Scientist: The target is a NUDIX hydrolase from Alphaproteobacteria.

Target sequence: MTVPSNPAQPAERRQVAALPWRRGPEGIEILLVTSRETRRWVTPKGGRMAGRTDAESAAQEALEEAGIEGVIGETPVGAFRYLKVLKRRAPRWCVVALHALEVRIEHETWREQAERERAWVSREEAVRRVDEPDLKILIAAFEG

Starting nanobody: EVQLVESGGGLVQAGGSLRLSCVASGIIIRNRVIAWYRQPPGNERDWVATIYRRFTDYADSVKGRFTVSRDNAKNTLYLQMNSLEPEDTATYYCWDGLAEIWGQGTLVTVSS

Folding the sequences together gives this model.
């Protein structure tokens, strides 16, 4: 009798993300965007970019996906993992380094505006909206 | 405290249909990557289908014959299996990838 085993997880892929934040009248607010395929609330994220540091890559993803710019931290506040759903394949783990981005500029139009929603929410609401347990922990602990 | 409970397996003739259920507790199923896998006798588990929010997709071997769906009010995932073939004979498992939790499995036997 063959005993069922955990499915083999695909090799981890590495990504970078920005945690966009500002100080609002009731405390820290977080900017989230919806993902394109699954329509879940996420931080702006993507693959590492040639010729850029991880922080620069995270800042570029924030510009492209959320239409924001600001001061990006060079050291990640931490990392989180998520299961990326794939077309025609089993889900794959991705590990994402999260860099805090103090937002200074919000553009009215941006590259992926038609594909994504963006929303400023309280830190507590951001924790409720994102799906990943590790990301919830990082957001909950974030103090600016 | 995440639990997944599969049901709906049984014996069916080739060409027939079955609908499997996966009832979840301890999670909101819409917010999780949930997948169906199957383990044919004497073989390893194979991925069958994934659902997460609005995303669904399937292994090539079942695409067009199997449909995954979700009833959020009942926190239940379904796998509708049509045009069943003897090669579909397997124990079918529901899987929550983040918790790395399997259900107990439900046996589907397709007779020729």
């Amino acid at each position: 009798m063959t005993v069922p085993s955990n499915p083999a997880q695909p090799a981890e892929r590495r990504q970078v993300a920005a945690l966009p934040w500002r100080r609002g009248p009731e405390g820290i607010e977080i900017l989230l965007v919806t993902s394109r395929e699954t329509r879940r609330w996420v931080t702006p994220k993507g693959g590492r970019m040639a010729g850029r540091t991880d922080a620069e890559s995270a800042a570029q993803e924030a510009l492209e996906e959320a239409g924001i710019e600001g001061v990006i931290g060079e050291t990640p506040v931490g990392a989180f993992r998520y299961l990326k759903v794939l077309k025609r394949r089993a889900p794959r783990w991705c590990v994402v380094a999260l860099h805090a981005l103090e937002v200074r500029i919000e553009h009215e139009t941006w590259r992926e505006q038609a594909e994504r929603e963006r929303a400023w929410v309280s830190r507590e609401e951001a924790v409720r909206r994102v799906d990943e347990p590790d990301l919830k922990i990082l957001i909950a602990a974030f103090e600016g | 405290e995440v639990q997944l409970v599969e049901s709906g397996g049984g014996l069916v003739q080739a060409g027939g249909s079955l609908r499997l259920s996966c009832v979840a507790s301890g999670i909101i199923i819409r917010n999780r990557v949930i997948a169906w896998y199957r383990q044919p006798p004497g073989n390893e588990r194979d991925w069958v289908a994934t659902i997460y929010r609005r995303f669904t997709d399937y292994a090539d071997s079942v695409k067009g014959r199997f449909t995954v769906s979700r009833d959020n009010a009942k926190n239940t995932l379904y796998l509708q299996m049509n045009s069943l073939e003897p090669e579909d004979t397997a124990t079918y498992y529901c899987w929550d990838g983040l918790a790395e939790i399997w259900g107990q499995g439900t046996l589907v036997t397709v007779s020729s």

Colleague: All structures and binding effects here are model predictions, so experiments might show something different.

Scientist: Numbering each chain sequentially, the first trial pairs Arg54→Val with Gly97→Tyr in the nanobody. How does that alter recognition of the target?

Colleague: Predicted recognition worsens greatly. In CDR2, Arg54 lay against the target's Arg39 despite their shared charge, while Gly97 in CDR3 grazed the target's Leu83 and Trp93. The variant has no reliable binding pose. A tyrosine ring may not fit where glycine sat, but the two effects can't be separated. The starting sequence remains the working design.

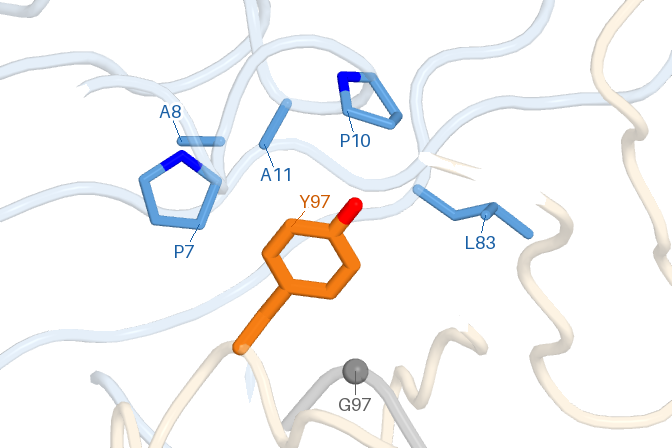
Gly97→Tyr near target Pro7, Pro10 and Leu83, with the old side chain gray, the new one orange and target residues blue. The close-ups each come from a single predicted structure, whose polar contacts are dashed; the description keeps to bonds found in a majority of the models.

Scientist: What's the binding verdict on Val33→Met with Arg54→Glu?

Colleague: Unfavorable: weaker predicted binding. Val33 in CDR1 nestled against the target's Leu83, Val85 and Pro91, a hydrophobic patch that longer methionine might crowd. Glutamate at 54 could in principle attract the target's Arg39, but no dependable pose emerges to show that. Neither substitution can be blamed alone, and neither is kept.

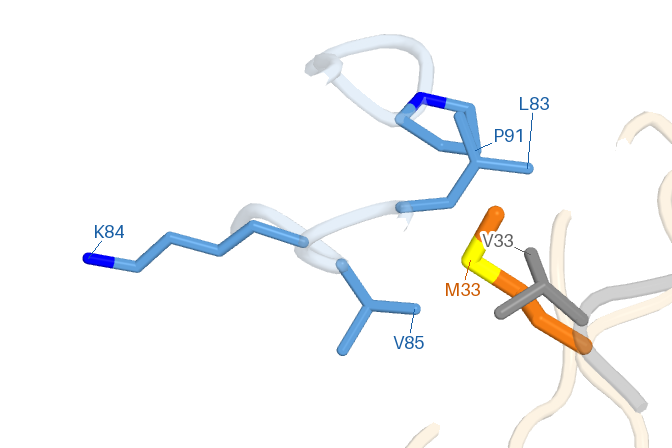
Val33→Met laid onto the earlier pose, beside target Leu83, Val85 and Pro91.

Scientist: Choose one label for Tyr58→Ala: beneficial, detrimental or neutral.

Colleague: Detrimental, by prediction. This CDR2 tyrosine only brushed the target's Arg88, yet with alanine the binder's placement becomes uncertain. So faint a contact doesn't explain the loss; perhaps the ring supports the nanobody's own structure. Tyr58 stays.

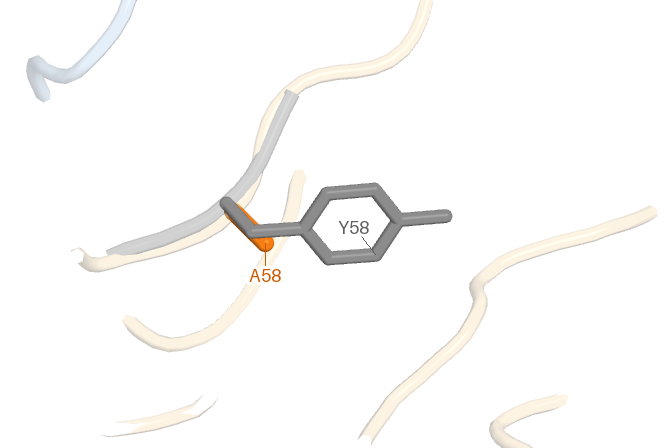
Tyr58→Ala laid onto the earlier pose, with no target residue close enough to draw.

Scientist: Can I order Asp57→Tyr without worrying about losing binding?

Colleague: No, binding is expected to drop. Asp57 in CDR2 rested against the target's Lys87 and hydrogen-bonded to the backbone of Arg88 in the same loop. Tyrosine yields no trustworthy pose, possibly because its polar group sits too far out to serve a backbone so close by. It is set aside.

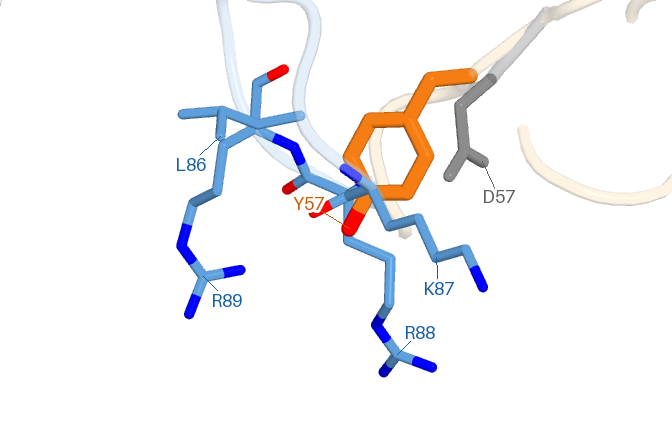
Asp57→Tyr laid onto the earlier pose, by target Leu86, Lys87, Arg88 and Arg89.

Scientist: How does Asp57→Trp alter recognition?

Colleague: Modelled recognition worsens sharply. The aspartate that met the target's Lys87 and Arg88 backbone gives way to a still larger ring, and again no clear pose forms. Both aromatic results suggest that this spot suits a short polar side chain. The working design is unchanged.

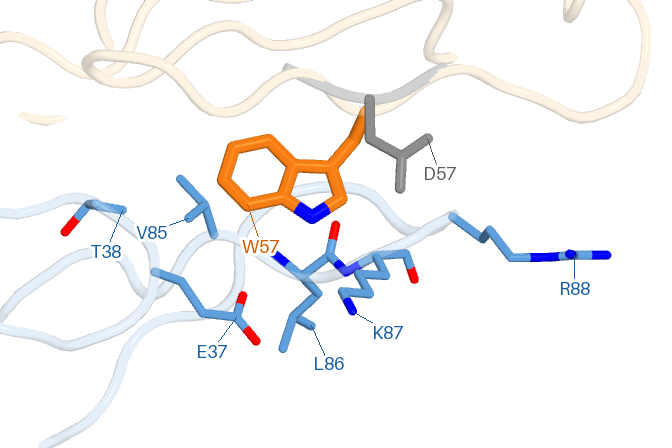
Asp57→Trp laid onto the earlier pose, near target Thr38, Leu86, Lys87 and Arg88.

Scientist: What's the verdict on Asn31→Asp?

Colleague: Unfavorable: computed binding is weaker. Asn31 in CDR1 sat just within reach of the target's Asp131. Aspartate keeps the shape but puts a negative charge near another, so repulsion is plausible, though there is no reliable pose to confirm it. Asn31 stays.

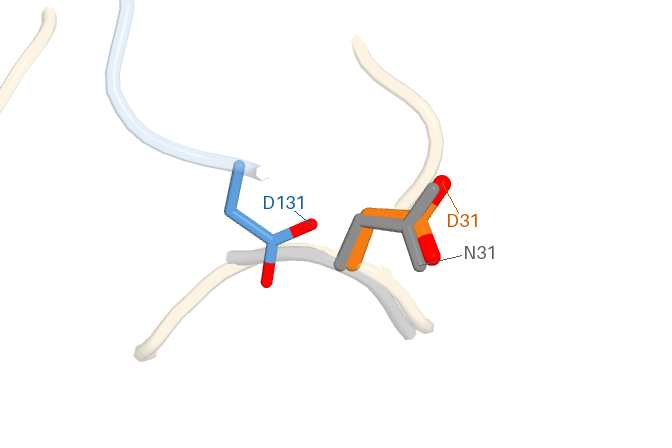
Asn31→Asp laid onto the earlier pose, near target Asp131.

Scientist: Is Leu98→Tyr beneficial, detrimental or neutral?

Colleague: Strongly beneficial in the predictions. Leu98 in CDR3 leaned on the target's Trp93 and Pro133. Tyrosine retains those contacts, extends to Tyr82 and Leu83, and hydrogen-bonds to the Leu83 backbone. The ring probably fills this largely nonpolar site better, while its hydroxyl can anchor it to the strand. This becomes the working design.

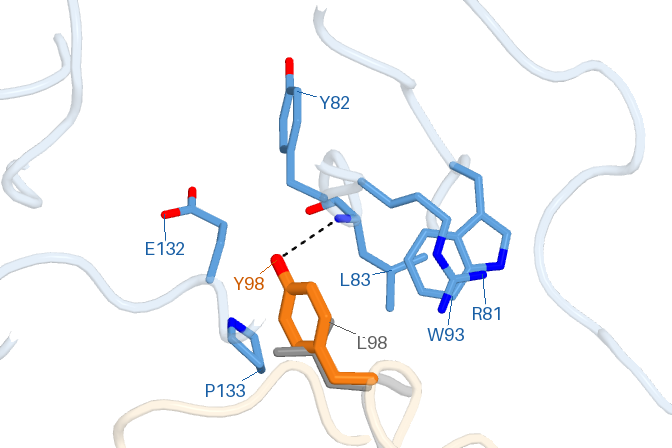
Leu98→Tyr among target Tyr82, Leu83, Trp93 and Pro133.

Scientist: Can I order Gly97→Asp with Tyr98→Leu without losing binding?

Colleague: No, predicted binding drops steeply, and no convincing pose remains. Restoring leucine gives up the tyrosine's reach to the target's Tyr82 and its bond to the Leu83 backbone. But the starting design held a pose with Leu98, so Asp97 probably does harm too, placing a charge where glycine skimmed the target's nonpolar Leu83 and Trp93. We keep Gly97 and Tyr98.

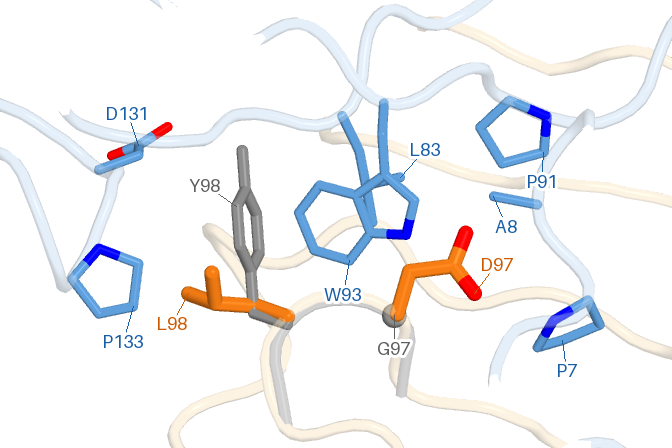
Tyr98→Leu and Gly97→Asp laid onto the earlier pose, near target Leu83, Trp93 and Pro133.

Scientist: How does Arg30→Ser with Asp57→Asn alter recognition?

Colleague: Predicted recognition improves. Position 30 in CDR1 has no lasting target contact before or after. Asn57 still lies against the target's Lys87, but its backbone hydrogen bond goes to Leu86 instead of Arg88. Asparagine is as compact as aspartate and can also donate a hydrogen bond, which may suit this loop. Elsewhere, framework Trp102 loses touch with the target's Pro7. Neither substitution can take sole credit, and both enter the working design.

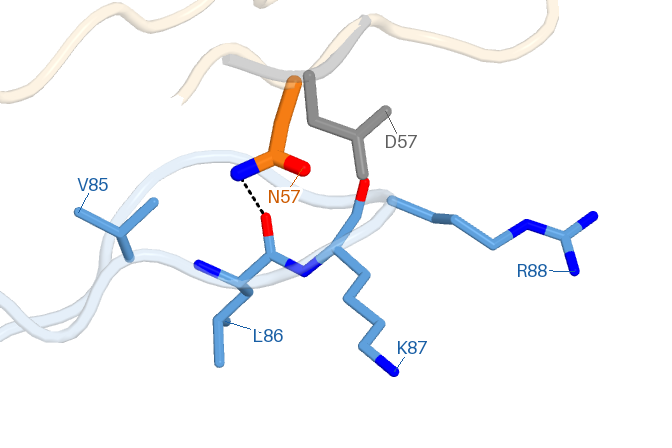
Asp57→Asn beside target Val85, Leu86, Lys87 and Arg88.

Scientist: What's the binding verdict on Arg53→Gln?

Colleague: Unfavorable: binding is modelled as weaker. Arg53 in CDR2 lay along the target's Arg40 and formed a salt bridge with Asp131. Neutral glutamine keeps the Arg40 contact but loses the bridge, and the binder's neighboring Tyr52 no longer nestles against Asp131. The positive charge seems to secure this corner, so Arg53 stays.

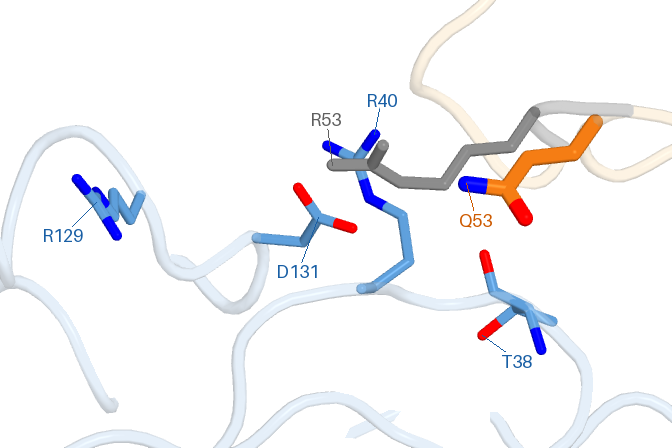
Arg53→Gln near target Thr38, Arg40, Arg129 and Asp131.

Scientist: Which label fits Val33→Met with Tyr98→Thr?

Colleague: Highly detrimental, as computed, and the nanobody docks differently. Val33 sat on the target's Leu83, Val85 and Pro91, whereas Met33 meets Gly78, Ala79, Asp134 and Leu138. Position 98 leaves the site around the target's Trp93 for Thr75 and Pro76, bonding to the Pro76 backbone. Changing two hydrophobic anchors together may undo the original fit, though their shares are unknown. Neither substitution carries forward.

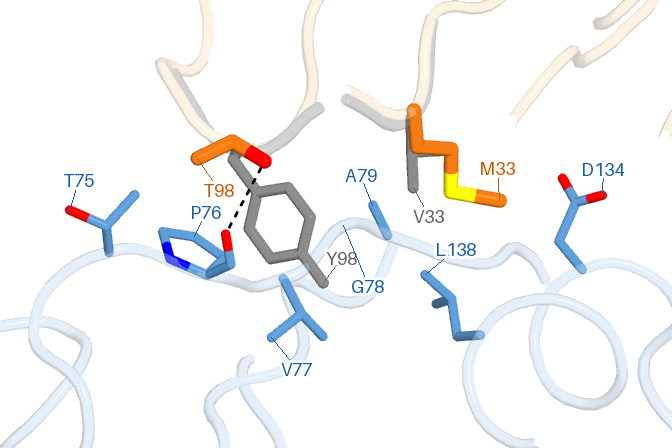
Tyr98→Thr and Val33→Met, with the old binder laid onto the new pose, near target Thr75, Pro76, Ala79 and Leu138.

Scientist: Can I safely order Tyr98→Arg?

Colleague: No, a large fall in binding is expected. Tyr98 touched the target's Tyr82, Leu83, Trp93, Glu132 and Pro133, but arginine retains only Pro133 and lacks the backbone hydrogen bond. The binder's Tyr52 also loses its hydrogen bond to the target's Arg40 and its close fit against Asp131. A flexible, charged chain apparently can't stand in for the ring, even with Glu132 nearby. Tyr98 stays.

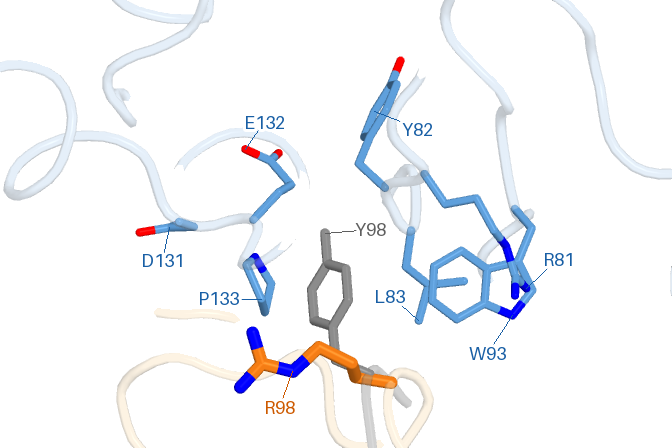
Tyr98→Arg among target Tyr82, Leu83, Trp93, Glu132 and Pro133.

Scientist: How does Glu100→Tyr alter recognition?

Colleague: Recognition is predicted to worsen greatly. In the working design, Glu100 of CDR3 forms a salt bridge with the target's Arg81 and rests against Trp93. Tyrosine touches both and even hydrogen-bonds to Arg81, but it is uncharged. The charge pairing seems to matter more than added surface, so we keep Glu100.

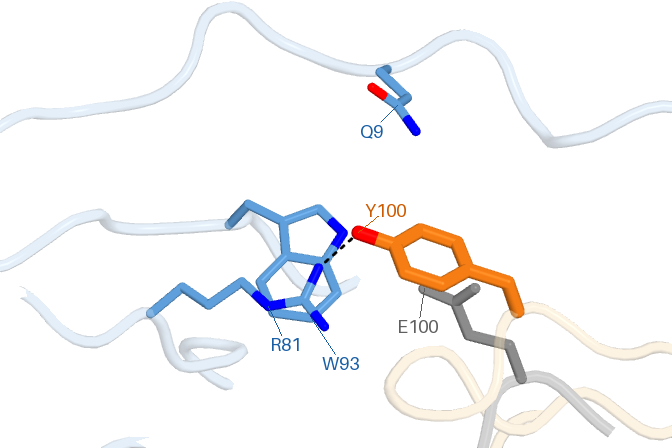
Glu100→Tyr beside target Gln9, Arg81 and Trp93.

Scientist: And the verdict on Tyr58→Gly with Gly97→Arg?

Colleague: Very unfavorable: much weaker predicted binding, with no settled pose. Tyr58 had only a glancing contact with the target's Arg88, as did Gly97 with Leu83 and Trp93. Removing the ring at 58 already hurt with alanine, and arginine may crowd position 97, so either could contribute. Both are discarded.

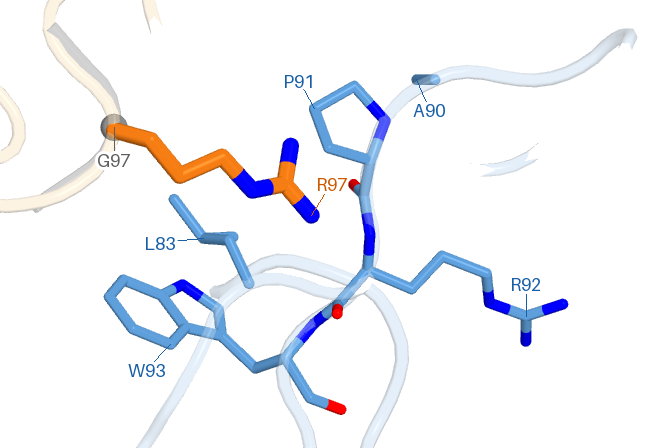
Gly97→Arg laid onto the earlier pose, near target Leu83, Pro91, Arg92 and Trp93.

Scientist: Choose one label for Phe55→Val.

Colleague: Beneficial, according to the predictions. In the working design, Phe55 of CDR2 lies against the target's Glu37 and Thr38. Valine keeps only Thr38, while the binder's Asn57 now nestles against the target's Leu86. The smaller side chain may let CDR2 settle closer to that loop. Val55 joins the working design.

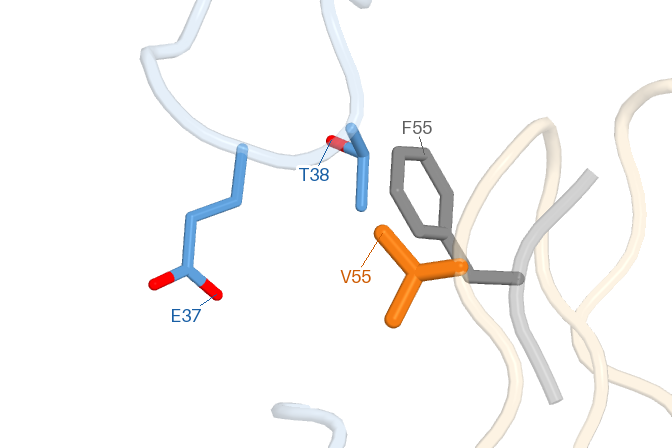
Phe55→Val beside target Glu37 and Thr38.

Scientist: Which design is best overall?

Colleague: This latest one, carrying Arg30→Ser, Phe55→Val, Asp57→Asn and Leu98→Tyr. It is predicted to bind far better than the start, with a confidently modelled interface.

Final nanobody: EVQLVESGGGLVQAGGSLRLSCVASGIIISNRVIAWYRQPPGNERDWVATIYRRVTNYADSVKGRFTVSRDNAKNTLYLQMNSLEPEDTATYYCWDGYAEIWGQGTLVTVSS

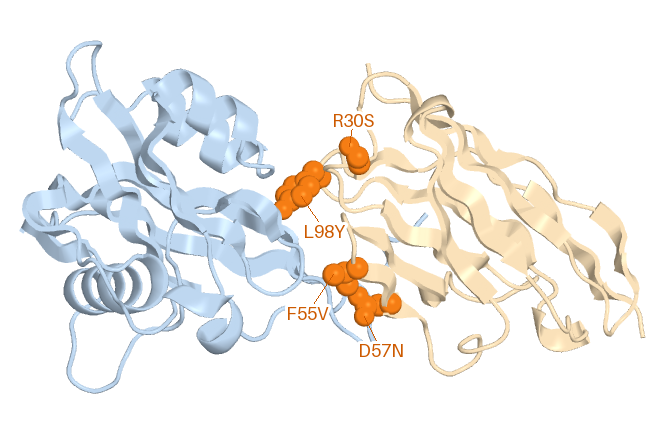
The whole final complex, with the target pale blue, the binder pale orange and side chains that differ from the start as orange spheres.

Scientist: So what does this target want from a binder?

Colleague: The predictions favor hydrophobic cover for its strands and the loop between them. The binder's Val33 and Trp95 meet the target's Leu83 and Pro91, and framework Trp47 lies along Arg88 to Ala90. Above all, they favor tyrosine at 98, filling the site by the target's Trp93 and Pro133 and bonding to the Leu83 backbone.

Around that core, they favor matched charges: binder Arg53 with target Asp131, and binder Glu100 with target Arg81. The binder's Tyr52 adds hydrogen bonds to Arg40 and Asp131. Compact residues suit the nearby loops, with valine at 55 and a short polar side chain such as asparagine at 57.

The predictions argue against aromatic bulk at 57, an acid at 31, removing the ring at 58 or 98, and breaking either salt bridge. Val33, Arg54 and Gly97 also look safest left alone, although they only ever changed alongside another substitution.